# Shaping a minibinder against 3-hexulose-6-phosphate isomerase

A tyrosine stands out on this face of the target, 3-hexulose-6-phosphate isomerase, in a helical patch of leucine, isoleucine and lysine bordered by loops. A minibinder of 63 residues was modelled against it. Every structure and binding outcome described here was computed, and none was measured.

Target sequence: MGNWEYEQMRTIVIDECKKALEAVEADKVQTYLKMITDAEKVFFIGVGRVLLSLEAIAKRYAHLGIRTVVVGQITEPAITQKDILVVGSGSGETLYPAGIARKAKSIGAKIIHIGSNPNSSLREAADLFVRIPVESRAKREDEIHSLQPMTSLFEQALLLFGDTTAMMMIKDRKIDIDSLWEYHANLE

Starting binder: MTEFQREVQRLAERYAELLGLSEEDKQWLIDTALEWAKLFEAHGEADNPKYAVYAAVFMLKNR

Predicted structure:
């Protein structure tokens, strides 16, 4: 009943994430899942906290039997035309992910861009754009406003999108969720 | 060389050792990572040297 700041802040964070996930177009999610399922390997690229979200997604997808690669990992194999590169970038303008996406495209890999800006430098390279329409500095009319700092909402929504699509694949593939514990047990 | 470029070179050399690269591929990796570093500097994106090295490793494996 008091003015508890934690309660207020958690409500803001959760409500913003809910709005962000609700704004993702369902037909884009279905195409995304088909592309992921059909790929031989799924590569992920991003920077900063976006990369942290993508690494968590890659690990979760690996638990489902998907061959995932994070660009930059020591064991990184070559990308081929049988593979997909998933680019996490809100703006779609960060040079490193964009430059690598253009190279992957030239090899014949399919490019999925998950971001906020449909008209970024990735527009021509991307075979699929999955929009999470969250606030940028430009404060575009169709972006969800965020009270959180910097690109926190995008990073959170990206992680939750990953978990949501993992649940969809578990159901679609009829995986016994309890069986996934055999992948979780490690040298602890 | 800028401080950023020096950090990129040191990290590229470490990655070349971890990957067991030939001397020729090691030099290629270093040169390519430095090209990425210069690109990042020119565009105000020279934040973390690891991304220049990640880019160079990607290009090496996909030549």
């Amino acid at each position: 009943m008091g003015n508890w700041e934690y309660e207020q802040m958690r409500t803001i964070v959760i409500d913003e994430c809910k709005k962000a996930l609700e704004a993702v177009e369902a037909d884009k999610v279905q195409t995304y899942l088909k592309m992921i399922t059909d790929a031989e390997k799924v590569f992920f690229i991003g920077v900063g906290r976006v990369l942290l979200s993508l690494e968590a997604i890659a690990k979760r997808y690996a638990h489902l039997g998907i061959r995932t690669v994070v660009v930059g990992q020591i064991t990184e194999p070559a990308i081929t035309q049988k593979d997909i590169l998933v680019v996490g970038s809100g703006s779609g303008e960060t040079l490193y992910p964009a430059g690598i996406a253009r190279k992957a495209k030239s090899i014949g890999a399919k490019i999925i861009h998950i971001g906020s800006n449909p008209n970024s430098s990735l527009r021509e390279a991307a075979d699929l754009f999955v929009r999470i329409p969250v606030e940028s500095r430009a404060k575009r009319e169709d972006e969800i406003h965020s009270l959180q700092p910097m690109t926190s909402l995008f990073e959170q929504a990206l992680l939750l999108f990953g978990d949501t699509t993992a649940m969809m694949m578990i159901k679609d593939r009829k995986i016994d969720i309890d069986s996934l514990w055999e992948y979780h047990a490690n040298l602890e | 060389m800028t401080e950023f470029q020096r950090e990129v070179q040191r990290l590229a050399e470490r990655y070349a050792e971890l990957l067991g690269l030939s001397e020729e591929d090691k030099q290629w990796l270093i040169d390519t990572a430095l090209e990425w570093a210069k690109l990042f500097e020119a565009h105000g994106e020279a934040d973390n040297p690891k991304y220049a090295v990640y880019a160079a490793v990607f290009m090496l494996k996909n030549r």

The binder's third helix lay across the target's Tyr96 and Ile100, its second helix and the following loop covered Leu95, and its first helix reached Ile74. Each step was compared with the reference, the best design up to that point. All changes were made in the binder.

## Leu18Glu

Leu18Glu was predicted to be helpful and was carried forward. Both the leucine and the glutamate only grazed the target's Ile74, so contacts did not explain the gain. A charged side chain may simply have suited this marginal position in the first helix.

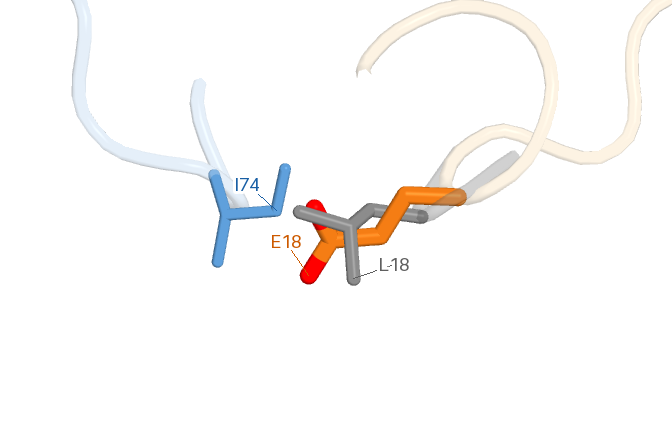
Leu18Glu beside the target's Ile74, with the old side chain in gray, the new one in orange and target residues in blue. Each close-up shows one of several predicted models, with close polar atoms joined by dashes; some don't hold up in repeat predictions, and the text doesn't count them.

## Tyr51Phe

Removing the hydroxyl with Tyr51Phe was computed to be unfavorable. The tyrosine had packed against the target's Val47 and Tyr96 and hydrogen-bonded to the backbone of Gly48. Phenylalanine kept that packing and added the target's Leu51, but the extra contact apparently could not repay the lost bond.

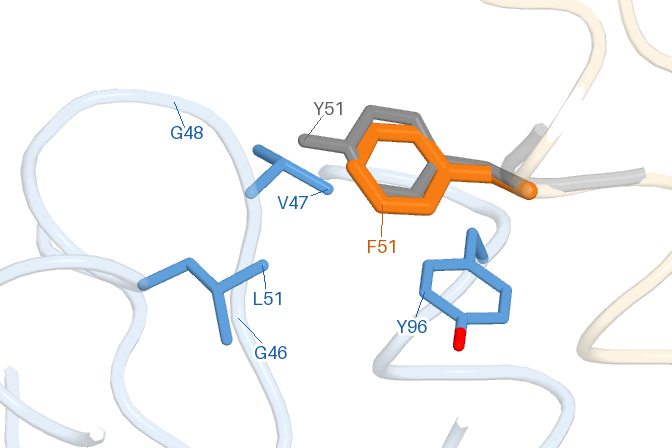
Tyr51Phe with the target's Val47, Gly48, Leu51 and Tyr96.

## Glu18Asp, Glu45Ile and Met59Arg

Together, Glu18Asp, Glu45Ile and Met59Arg were predicted to be very harmful, and the binder could no longer be placed reliably. Isoleucine could not reproduce the hydrogen bond from Glu45 to the target's Leu95 backbone, while arginine brought positive charge to where Met59 had rested on the target's Lys103. Both were plausible causes, but none of the changes was isolated.

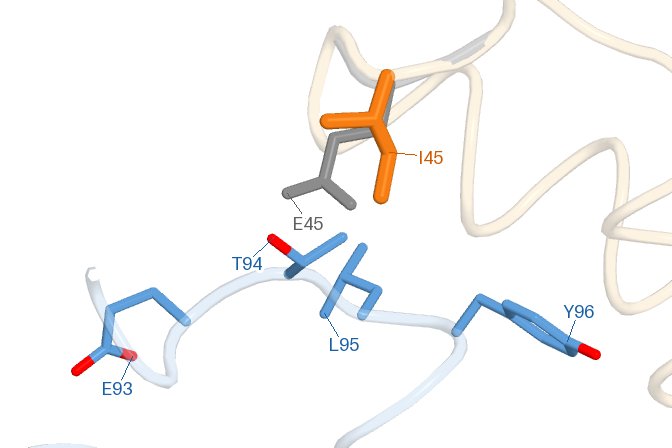
Glu45Ile laid onto the earlier pose, near the target's Thr94, Leu95 and Tyr96.

## Ala55Gly

The Ala55Gly variant was predicted to bind more weakly. Alanine's methyl group had fitted against the target's Tyr96 and Ile100, which glycine scarcely reached. The change probably left a hydrophobic gap and may also have loosened the third helix.

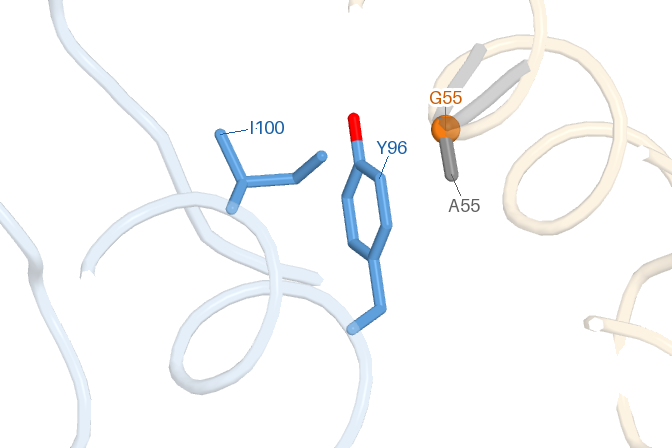
Ala55Gly facing the target's Tyr96 and Ile100.

## Trp28Tyr

Trp28Tyr was computed to be favorable and joined the reference. Neither ring made lasting contact with the target, so any benefit presumably arose within the binder, around its second helix.

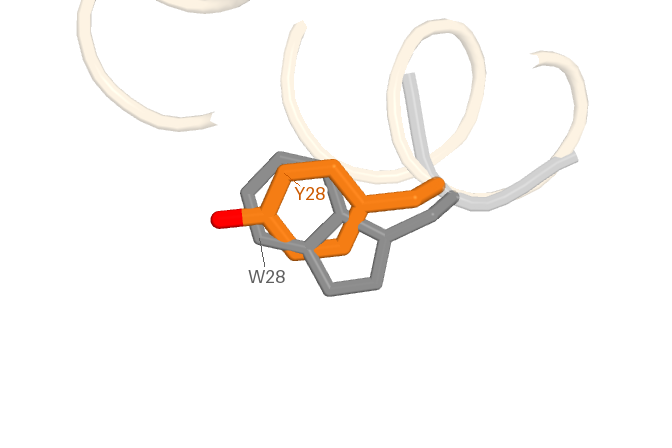
Trp28Tyr, with no target residue near enough to draw.

## Glu45Tyr

Glu45Tyr was predicted to be strongly harmful. Tyrosine still lay against the target's Leu95 but lost the glutamate's hydrogen bond to its backbone, and the binder's Ala55 no longer packed against the target's Ile100. The bulky ring may thus have both removed a polar anchor and disturbed the neighboring fit.

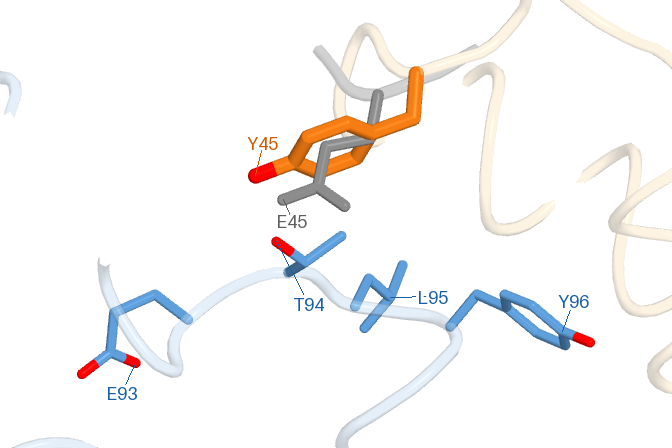
Glu45Tyr beside the target's Glu93, Thr94, Leu95 and Tyr96.

## Tyr51Leu, Phe58Asn and Lys61Gln

Combining Tyr51Leu, Phe58Asn and Lys61Gln was computed to be highly unfavorable and left the binding position uncertain. In the reference, Tyr51 and Lys61 hydrogen-bonded to the backbones of the target's Gly48 and Glu76, respectively, and Phe58 nestled among its Val71, Ile79, Ile100 and Lys103. Losing both rings likely stripped much of the third helix's packing, although the blame could not be divided.

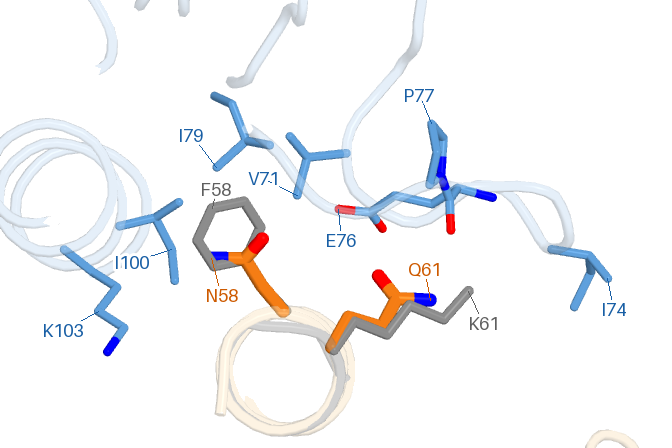
Phe58Asn and Lys61Gln laid onto the earlier pose, near the target's Val71, Glu76, Ile79, Ile100 and Lys103.

## Phe58Ile

With Phe58Ile alone, the binder was predicted to bind far more weakly, and no dependable arrangement emerged. Isoleucine is hydrophobic, but it is shorter and branches near the backbone. It probably could not span the pocket that the flat ring had filled between the target's Val71, Ile79, Ile100 and Lys103.

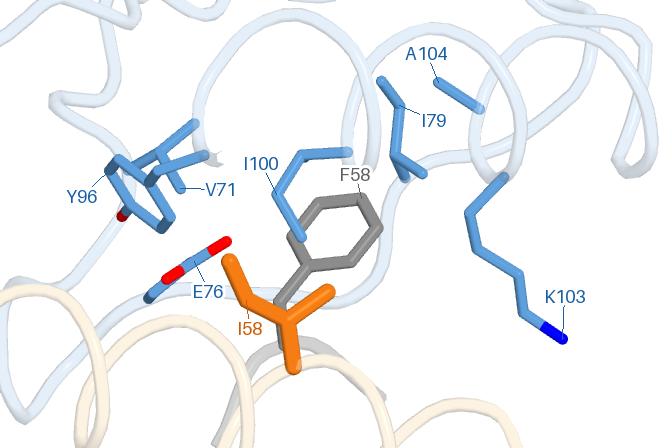
Phe58Ile among the target's Val71, Ile79, Ile100 and Lys103.

## Trp36Phe

Trp36Phe was also predicted to be very harmful. Tryptophan had covered the target's Gly99 and Ile100, whereas phenylalanine kept no consistent contact. Glycine leaves a shallow recess on a helix, and the larger indole ring seemed necessary to reach it.

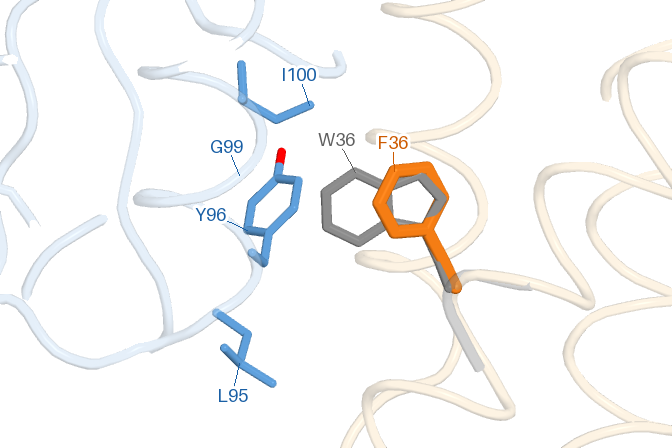
Trp36Phe opposite the target's Gly99 and Ile100.

## Glu3Pro, Lys38Gln and Ala46Asn

The combination of Glu3Pro, Lys38Gln and Ala46Asn was predicted to be helpful, and all three were retained. None of these positions held a steady contact with the target before or after. Proline often suits the start of a helix and asparagine a loop, so the binder's own structure may have benefited, but no single change could be credited.

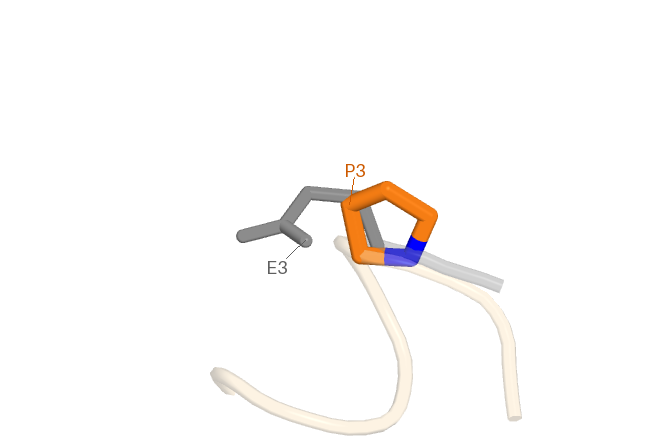
Glu3Pro, with no target residue within drawing range.

## Glu45Gln, Lys61Gln and Asn62Gly

A variant carrying Glu45Gln, Lys61Gln and Asn62Gly was predicted to bind much more weakly. Gln45 kept the hydrogen bond to the target's Leu95 but lost the reference's packing on Thr94. Gln61 kept the bond to the target's Glu76 and added contact with Ala78.

Asn62 had packed against the target's Ala78 and Ile107 and hydrogen-bonded to Ile79 and, through its own backbone, to Lys103. Glycine merely brushed Lys103 and Ile107, making it the likeliest cause, though it was not tested alone.

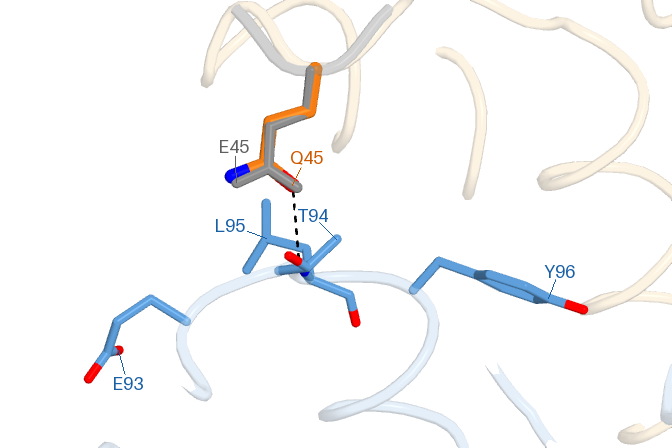
Glu45Gln near the target's Thr94, Leu95 and Tyr96.

## Leu39Tyr, Phe40Tyr and Phe58Val

Leu39Tyr, Phe40Tyr and Phe58Val were jointly computed to be very unfavorable, and the binder moved to another surface. Tyr39, replacing a leucine that had skimmed the target's Leu95, met Trp4, Glu5 and Met9 and hydrogen-bonded to Glu5. Position 40 gave up the target's Leu95 and Tyr96 for a faint touch on Leu147, and Val58 lay against the target's Thr11, Ile12 and Asp15. The new contacts probably reflected a poor fit at the original site.

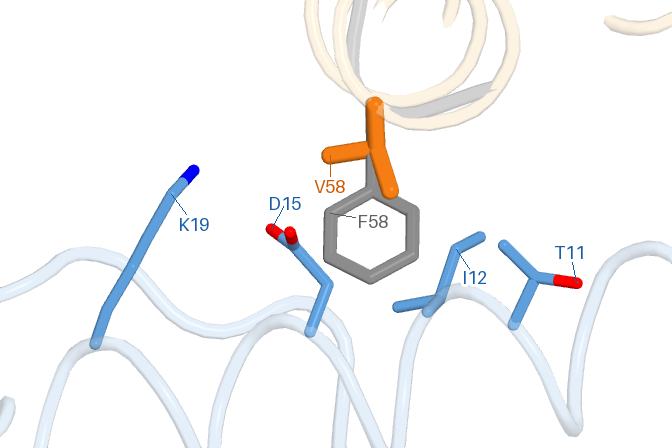
Phe58Val with the old binder laid onto the new pose, near the target's Thr11, Ile12 and Asp15.

## Asn48Glu

Asn48Glu was predicted to be harmless but offered no clear gain, so the reference kept asparagine. Neither residue engaged the target consistently from this loop position, which may explain why the added charge mattered little.

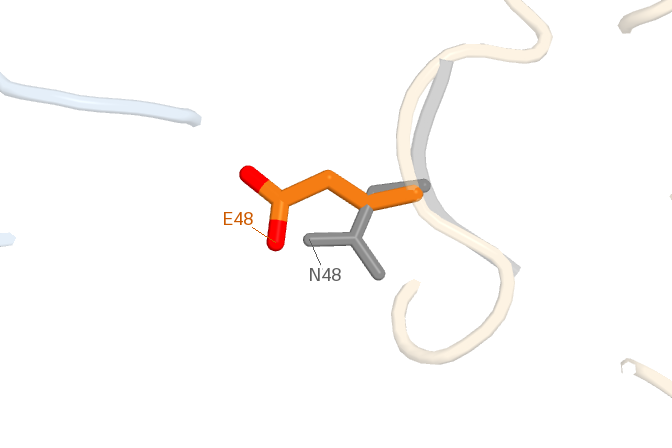
Asn48Glu, with no target residue close enough to show.

## Tyr51Ser, Ala55Leu and Phe58Leu

Introducing Tyr51Ser, Ala55Leu and Phe58Leu together was predicted to be severely harmful, with no reliable placement of the binder. Serine was probably too short to reach the target's Gly48, Leu55 may have crowded its Tyr96 and Ile100, and Leu58 lacked the ring that had filled the adjacent pocket. Their separate effects remained unresolved.

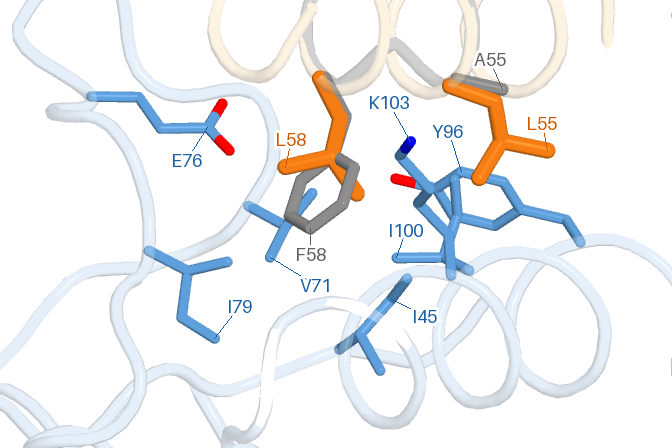
Phe58Leu and Ala55Leu laid onto the earlier pose, near the target's Val71, Ile79, Tyr96 and Ile100.

## Phe4Tyr, Leu19Met and Ile30Phe

With Phe4Tyr, Leu19Met and Ile30Phe, the binder was predicted to bind more tightly, and it became the reference. The longer, flexible methionine packed against the target's Ile74, which leucine had only grazed, while positions 4 and 30 remained without stable target contacts. The binder's Asn62 lost its backbone hydrogen bond to the target's Lys103. Met19 offered the most visible explanation, but the gain belonged to the set.

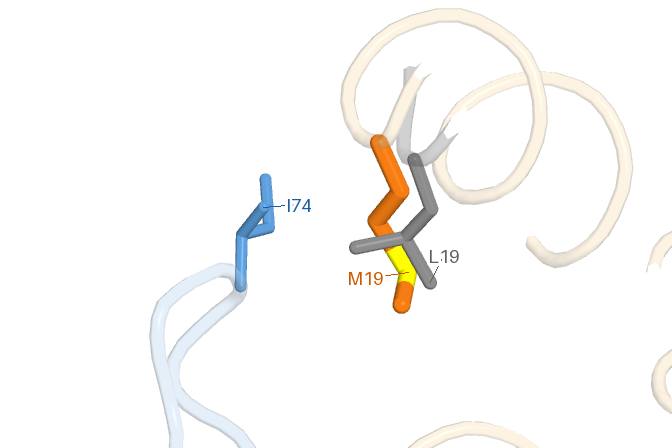
Leu19Met beside the target's Ile74.

## Phe58Asn

On its own, Phe58Asn was computed to be highly unfavorable, and the complex could not be modelled with confidence. A small polar amide was presumably a poor match for the target's Val71, Ile79, Ile100 and the hydrocarbon stem of Lys103. As with isoleucine, the pocket appeared to miss the phenylalanine ring.

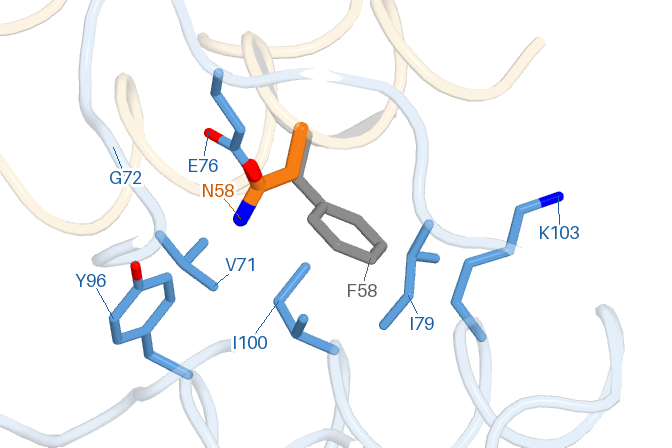
Phe58Asn laid onto the earlier pose, among the target's Val71, Ile79, Ile100 and Lys103.

## The resulting design

The best design carried Glu3Pro, Phe4Tyr, Leu18Glu, Leu19Met, Trp28Tyr, Ile30Phe, Lys38Gln and Ala46Asn. It was predicted to bind far more tightly than the starting binder, with a confidently modelled interface.

Final binder: MTPYQREVQRLAERYAEEMGLSEEDKQYLFDTALEWAQLFEAHGENDNPKYAVYAAVFMLKNR

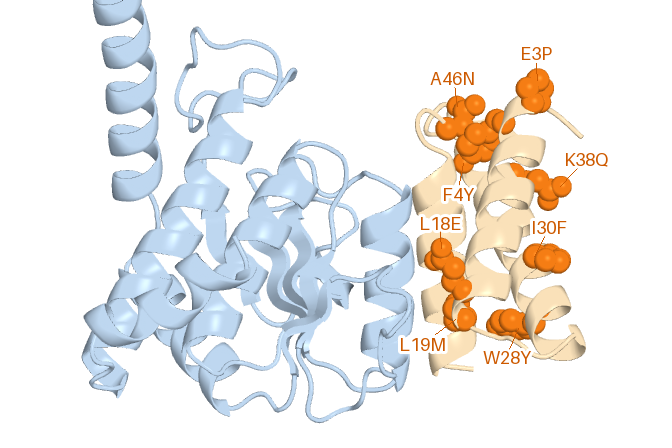
The final complex, with the target in pale blue, the binder in pale orange and side chains differing from the start as orange spheres.

## What the target asks of a binder

The predictions favored preserving the original core, with gains coming from its rim and from positions outside the interface. Single changes supported Phe58 in the pocket by the target's Ile79 and Ile100, the broad ring of Trp36 over Gly99, and the methyl of Ala55 against Tyr96 and Ile100. They also favored Tyr51 and Glu45, whose polar tips reached the target's backbone at Gly48 and Leu95, respectively.

Evidence was less direct for the binder's Phe40 on the target's Leu95 and Tyr96, Asn62 bonding to Ile79, and Met19 on Ile74, since these were varied only in combination. The binder's Tyr15, His43 and Tyr54 lined the interface but went untested. Overall, the predictions favored close hydrophobic packing secured by hydrogen bonds to the target's backbone. They argued against smaller side chains at binder positions 36, 55 and 58, removal of the hydroxyl at 51, and a bulky ring at 45.